The target is a 3-hydroxyacyl-CoA dehydrogenase C-terminal domain-containing protein from Alphaproteobacteria.

Target sequence, possibly a single domain: MLFAQVLEAVRALEDGVLTDIREGDVGAILGWGFAPWSGGPFSWLDMIGAARAVEICDGLTAAHGARFTAPALLRDMASKGEQFYTRFAATPKAA

Starting minibinder: SEIKKDFKKLGLSDSDIDFLLIMYEFFKKNPGAMEKMAKLSEDMVEEYVKNKIKSPKAKERVRKRYAGHVKEHKKIVDVREKYLN

Folding the sequences together gives this model.
């Protein structure tokens, strides 16, 4: 369930269930047993790039079904060339 | 492909295998990325333990959980390392 877990993390951020992507990365590693060599789902997405991630989503959807549909947030970031750690985690607001 | 056969021997789902093959190609094109991400994971977990967990017993439990996940994923790492070197 490796890539499906990445998409669930993005959906949680999209829905506001998750508000801190650094805690999301750590939580996935510790709670789900997410691949500990990957830095967690958001770090991993930033490593491969959002555009590449959307391509992977589309391919896995075609091969394995709709559970791999790219979340709207991920498509938006891909179209803008954004990273999660620039858009979200860099805002430890007024820390 | 031989790496795909090795992943299949681990009993992984087809979608997980497809994902791991994509990651294998990425690490081939980006030497050092795997080691950098592993270090990042270690640092993030340790920072979380130091900053978010107060109880020494809870810190130990979380560190052991992380070590267990690393051990469980070793079989995937070993397959990937066989073909990257």
């Amino acid at each position: 369930m490796l890539f499906a877990q990445v998409l669930e993390a993005v959906r949680a951020l999209e829905d506001g269930v998750l508000t801190d992507i650094r805690e999301g990365d750590v939580g996935a590693i510790l709670g789900w047993g997410f691949a500990p060599w990957s830095g967690g789902p958001f770090s991993w997405l930033d490593m491969i790039g959002a555009a590449r991630a959307v391509e992977i989503c589309d391919g896995l959807t075609a091969a394995h079904g709709a559970r791999f549909t790219a979340p709207a947030l991920l498509r938006d970031m891909a179209s803008k060339g954004e990273q999660f750690y620039t858009r979200f985690a860099a805002t430890p607001k007024a820390a | 492909s031989e790496i795909k056969k090795d992943f299949k021997k681990l009993g992984l789902s087809d979608s997980d295998i497809d994902f791991l093959l994509i990651m294998y190609e990425f690490f081939k094109k980006n030497p050092g990325a795997m080691e950098k991400m592993a270090k990042l994971s270690e640092d993030m977990v340790e920072e979380y333990v130091k900053n978010k967990i107060k109880s020494p017993k809870a810190k130990e439990r979380v560190r052991k959980r992380y070590a267990g996940h690393v051990k469980e994923h070793k079989k995937i790492v070993d397959v990937r390392e066989k073909y990257l070197n």

Nothing here has been measured: every structure and every outcome is a computed prediction.

## Mutant 1: I3L

The I3L variant shows essentially unchanged predicted binding. Position 3 lies in the binder's first helix, where neither isoleucine nor leucine keeps any lasting contact with the target. The starting design remains the running best.

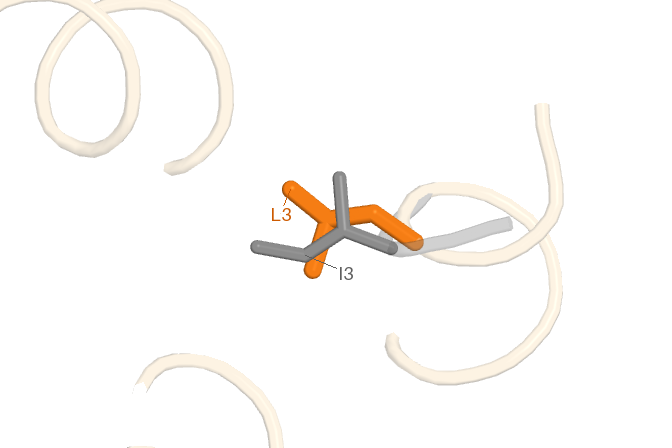
I3L, with the old side chain gray and the new one orange; target residues, blue in close-ups, are too distant to appear here. Each close-up shows one of several predicted models, with close polar atoms joined by dashes; a bond that most other predictions lack is treated as absent in the text.

## Mutant 2: M23W/V62E/R80G

With M23W/V62E/R80G in place, modelled binding stays about level. Binder Met23 rests against target Trp44, and the larger tryptophan also reaches target Ala35, Trp37 and Ser38. In helix 4, however, Glu62 only grazes target Leu30, and Gly80 gives up the arginine's contact with target Trp37. Gains and losses may cancel, and the edits are not kept.

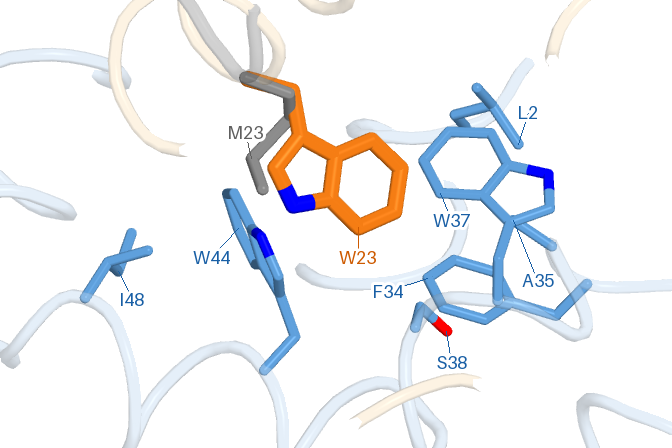
M23W among target Ala35, Trp37, Ser38 and Trp44.

## Mutant 3: L20F/R65E/H69F

The computed affinity of L20F/R65E/H69F seems about the same as that of the running best. Binder Phe20 keeps target Leu2 but loses Trp37, while Glu65 drops a marginal contact with target Leu30. Binder Phe69 still lies against target Leu30 and Gly33, although it cannot make the histidine's hydrogen bond to the Leu30 backbone. None of these edits goes forward.

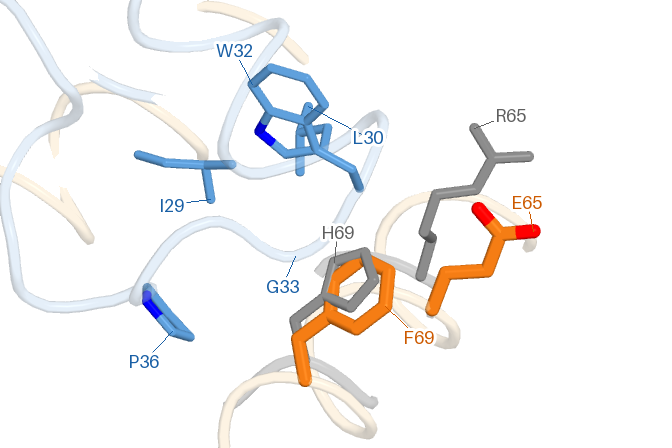
H69F and R65E near target Ile29, Leu30 and Gly33.

## Mutant 4: F27Y/E42K/E72Y

The F27Y/E42K/E72Y variant shows better predicted binding and becomes the running best. The contacts do not explain why. Binder Phe27 sits against target Trp37 and Met47, whereas the tyrosine only brushes Trp44 and Met47. Binder positions 42 and 72 have no persistent target partner before or after, and no single edit can take the credit.

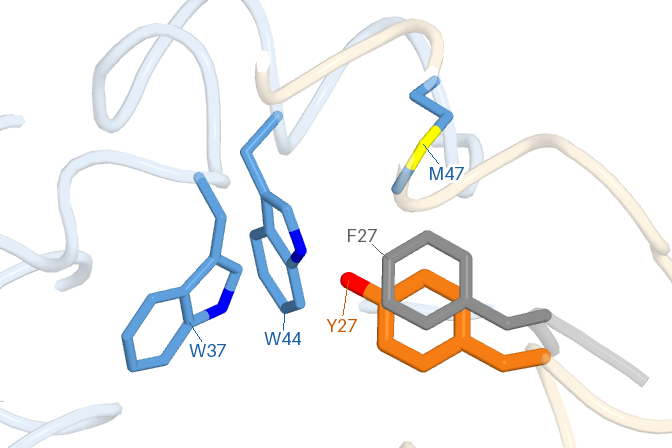
F27Y beside target Trp37, Trp44 and Met47.

## Mutant 5: S41V

With S41V in place, predicted binding falls sharply. Ser41, in binder helix 3, hydrogen-bonds to the backbone of a target loop at Pro36, Ser38 and Gly39. Valine has no hydroxyl, and its branched side chain probably crowds the loop. That remains an inference, because the mutant cannot be placed reliably on the target. Serine stays.

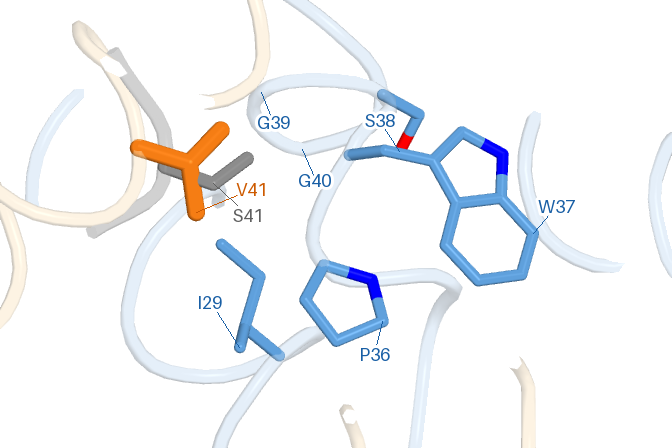
S41V at the target loop from Pro36 to Gly40.

## Mutant 6: R80I

Compared with the running best, R80I has a much higher computed affinity. Arg80, in binder helix 4, has no stable target contact in that design, whereas isoleucine settles against target Trp37. Binder Leu20 and Tyr27 now meet this tryptophan too, which suggests that its broad ring benefits from a more complete hydrophobic enclosure. R80I is carried forward.

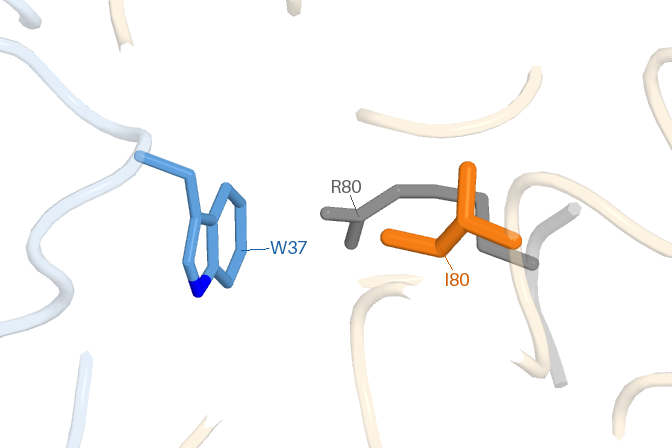
R80I next to target Trp37.

## Mutant 7: D16W

The D16W variant shows far poorer modelled binding. Asp16, in binder helix 2, hydrogen-bonds to the backbone of target Met1 and Leu2, a natural role for a carboxylate facing exposed NH groups at the start of a chain. Tryptophan touches Leu2 but makes neither bond, the likely reason for the drop. Aspartate is retained.

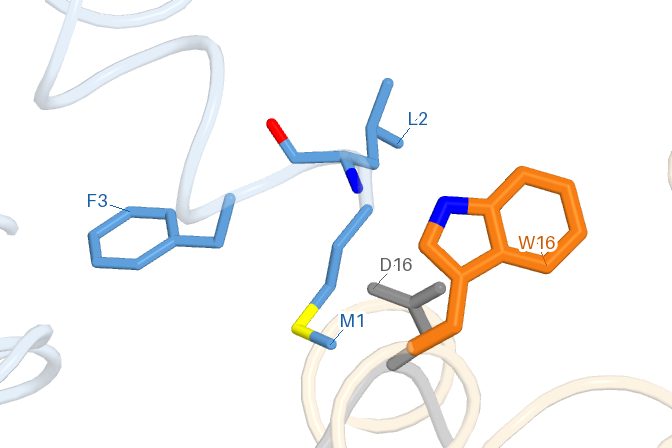
D16W by target Met1, Leu2 and Phe3.

## Mutant 8: M44W/E47D/I76A

With M44W/E47D/I76A, expected binding drops steeply. At binder position 44, tryptophan trades the methionine's contacts with target Asp25 and Gly39 for Val26 and Tyr85. Binder Asp47 preserves the salt bridge to target Arg22, but Ala76 no longer reaches target Trp37. Either the added bulk or the lost cover over Trp37 could be responsible, and the set is discarded.

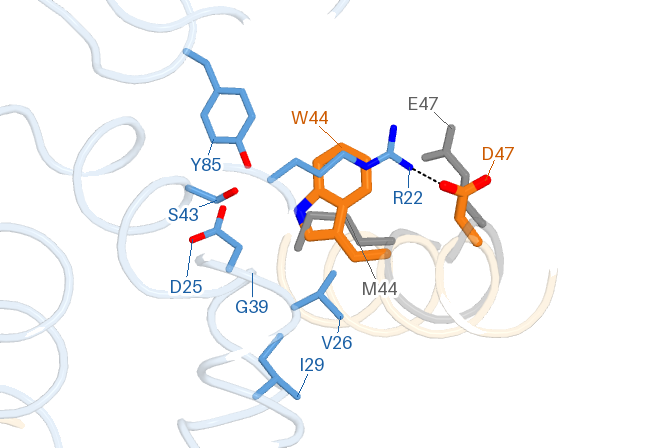
M44W and E47D with target Arg22, Asp25, Val26 and Tyr85.

## Mutant 9: Y27F/V62F/R65K

The predicted affinity of Y27F/V62F/R65K is far below that of the running best, which stands. In that design, binder Tyr27 hydrogen-bonds to target Trp44 and touches Trp37 and Met47; phenylalanine, lacking the hydroxyl, keeps only Trp37. Binder Phe62 merely skims target Leu30, and Lys65 bonds to the target backbone at Leu30 but no longer at Gly31. The hydroxyl may matter, but its effect is not isolated.

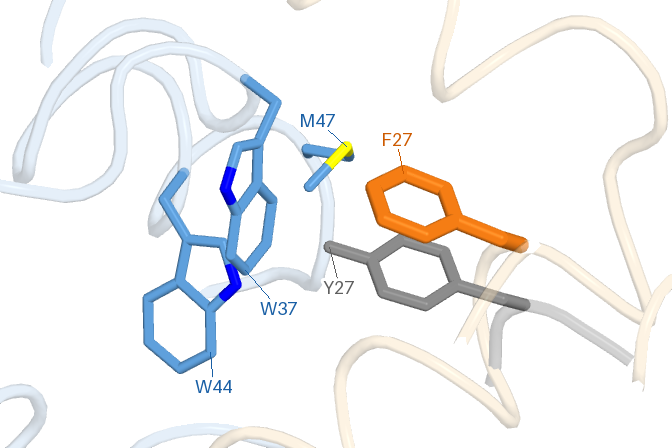
Y27F beside target Trp37, Trp44 and Met47.

## Mutant 10: E2M/I3L/P56E

The E2M/I3L/P56E variant shows improved computed binding, and all three edits join the running best. These positions, in binder helices 1 and 4, make no sustained target contact, so the interface offers no explanation. An effect on the binder's own fold is conceivable. I3L was neutral alone, though in an earlier background.

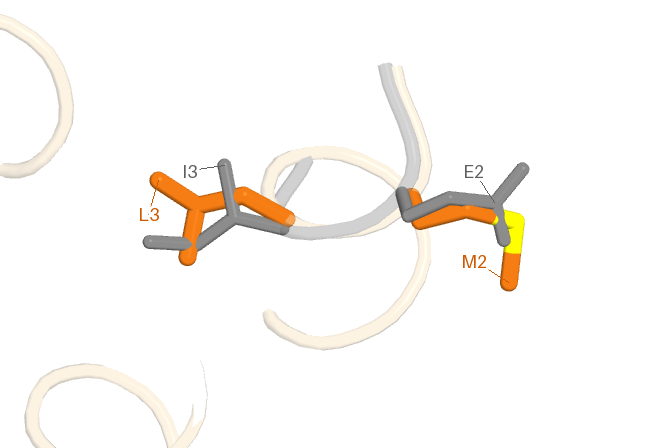
E2M and I3L, with no target residue near enough to draw.

## Mutant 11: Y27K/E60K/H69N

With Y27K/E60K/H69N in place, modelled binding falls a long way. Binder Lys27 loses the tyrosine's hold on target Trp37, Trp44 and Met47, a hydrophobic patch probably ill suited to a charge. Binder Asn69 leaves target Leu30 and bonds to the Ile29 backbone instead, while position 60 stays out of the interface. The running best is unchanged.

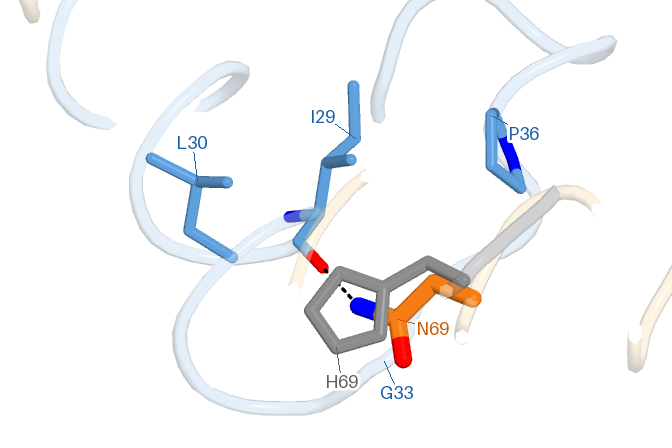
H69N near target Ile29, Leu30 and Gly33.

## Mutant 12: Y66L/H69W/H73W

Against the running best, Y66L/H69W/H73W has much lower predicted affinity and is set aside. Both binder tryptophans keep the histidines' hydrogen bonds to the target backbone and touch more of the target. Binder Leu66, however, makes only glancing contact with target Ile29 and Pro36, which the tyrosine covers. The missing ring or crowding along helix 4 may outweigh the added surface.

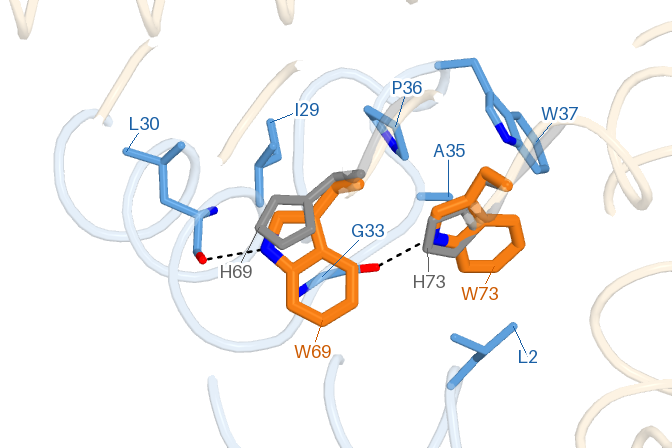
H73W and H69W with target Leu30, Gly33, Pro36 and Trp37.

## Mutant 13: S15N/F19I/V70N

The S15N/F19I/V70N variant shows much weaker binding in the prediction. Binder Asn15 loses the serine's hydrogen bond to target Arg67 and its contact with Phe68. The smaller Ile19 retains target Leu2 and Phe3 but falls short of Trp44 and Ile48, and binder Asn70 puts a polar group against target Pro36. Any of these could contribute, and none is kept.

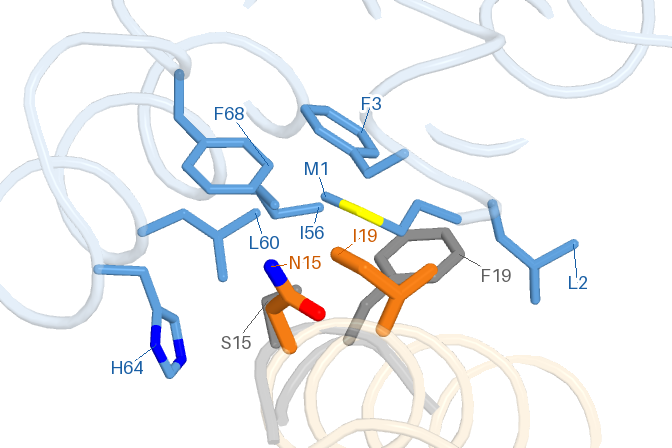
F19I and S15N among target Leu2, Phe3, His64 and Phe68.

## Mutant 14: H69Q

With H69Q alone, computed binding falls markedly, so histidine stays. Glutamine keeps target Gly33 but loses both the packing and the backbone hydrogen bond at Leu30. Since phenylalanine was tolerated in mutant 3, a ring against Leu30 may matter more than the bond. The inference is tentative: phenylalanine came with other edits, as did tryptophan, which kept both interactions in a much poorer mutant.

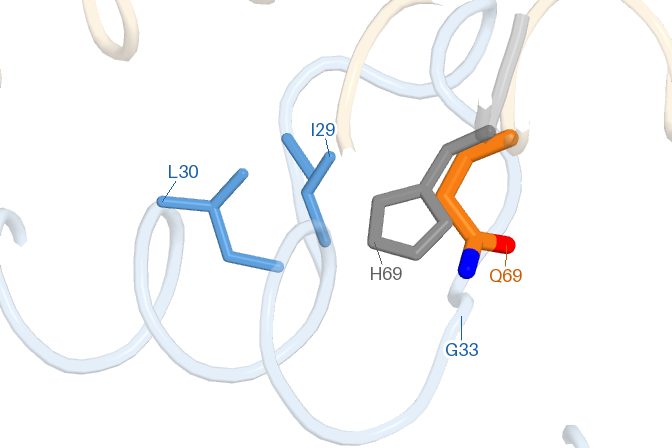
H69Q by target Ile29, Leu30 and Gly33.

## Mutant 15: Y27F/Y48L/H69L

The modelled affinity of Y27F/Y48L/H69L is far lower than that of the running best. Binder Phe27 again loses target Trp44 and Met47. Binder Leu48 hardly reaches target Val26 and Leu30, and Leu69 shifts from target Leu30 to Ile29. Hydrophobic character alone seems insufficient without the right shape, although the effects cannot be separated. The edits are dropped.

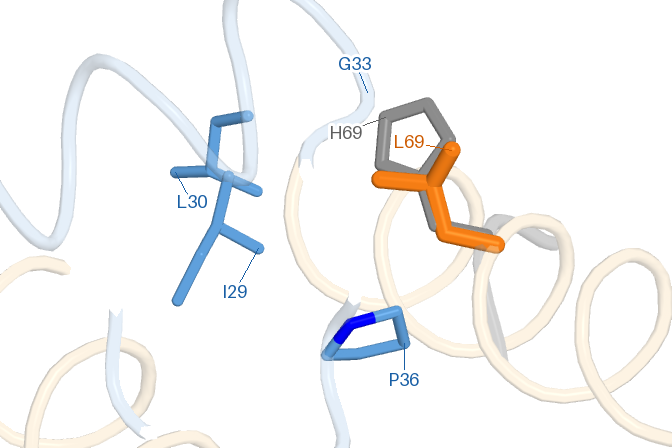
H69L with target Ile29, Leu30, Gly33 and Pro36.

## Mutant 16: F26L/L40M/N51A

The F26L/L40M/N51A variant shows greatly reduced predicted binding and is not adopted. Binder position 26 exchanges target Met47 for Ile48, and Met40 only brushes target Gly39, where the leucine sits firmly. Binder position 51 has no regular target partner either way. These modest shifts do not readily explain so large a loss.

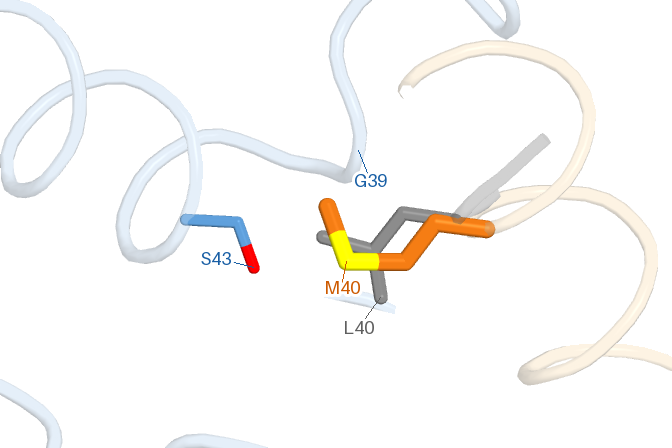
L40M beside target Gly39 and Ser43.

## Mutant 17: S15Q

With S15Q in place, expected binding falls heavily, and serine is retained. Glutamine still touches target His64 and Phe68 and adds Met1, but the hydrogen bond to target Arg67 disappears, as it does with asparagine. A short hydroxyl side chain probably fits here better than either amide. Binder Tyr27 also loses its bond to target Trp44, so the effect may extend along the helix.

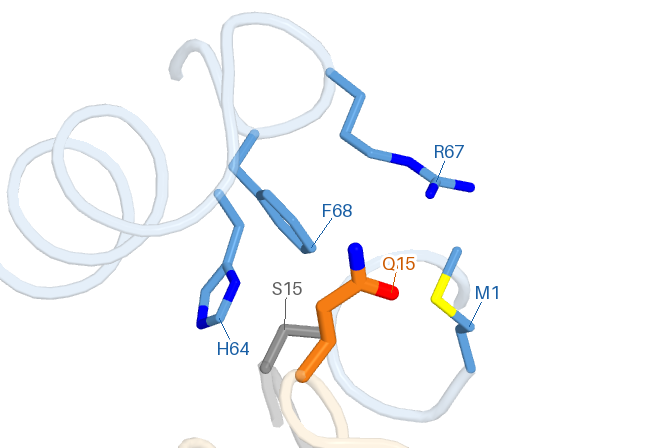
S15Q among target Met1, His64, Arg67 and Phe68.

## The overall best and what the target favors

The best design is mutant 10, which carries E2M/I3L/F27Y/E42K/P56E/E72Y/R80I and is predicted to bind far better than the start, with a confidently modelled interface.

Final sequence: SMLKKDFKKLGLSDSDIDFLLIMYEFYKKNPGAMEKMAKLSKDMVEEYVKNKIKSEKAKERVRKRYAGHVKYHKKIVDVIEKYLN

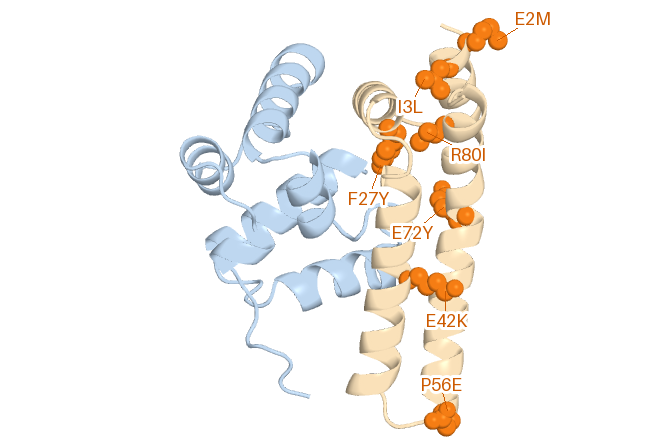
The final complex, with the target pale blue, the binder pale orange and side chains that differ from the start as orange spheres.

The predictions favor a hydrophobic enclosure around target Trp37, built from binder residues including Leu20, Tyr27, Met34, Ile76, Val77 and Ile80. Isoleucine at 80 is the only gain traced to a single edit. They also favor short polar side chains at precise hydrogen-bonding sites: binder Ser15 for target Arg67, Asp16 for the target's N-terminal backbone, and Ser41 for the backbone of its Pro36–Gly39 loop. Binder His69 supplies both a ring and a hydrogen bond at target Leu30.

With less certainty, because the evidence comes from combined edits, they favor keeping binder Phe19 and Tyr27 against target Trp44, Tyr48 over target Val26 and Leu30, and Tyr66 over target Ile29 and Pro36. The changes to avoid are enlarging the small polar residues, putting glutamine at 69, and replacing these aromatics with aliphatic or charged side chains. None of the mutants with an added tryptophan improves predicted binding, even where the new ring touches more of the target.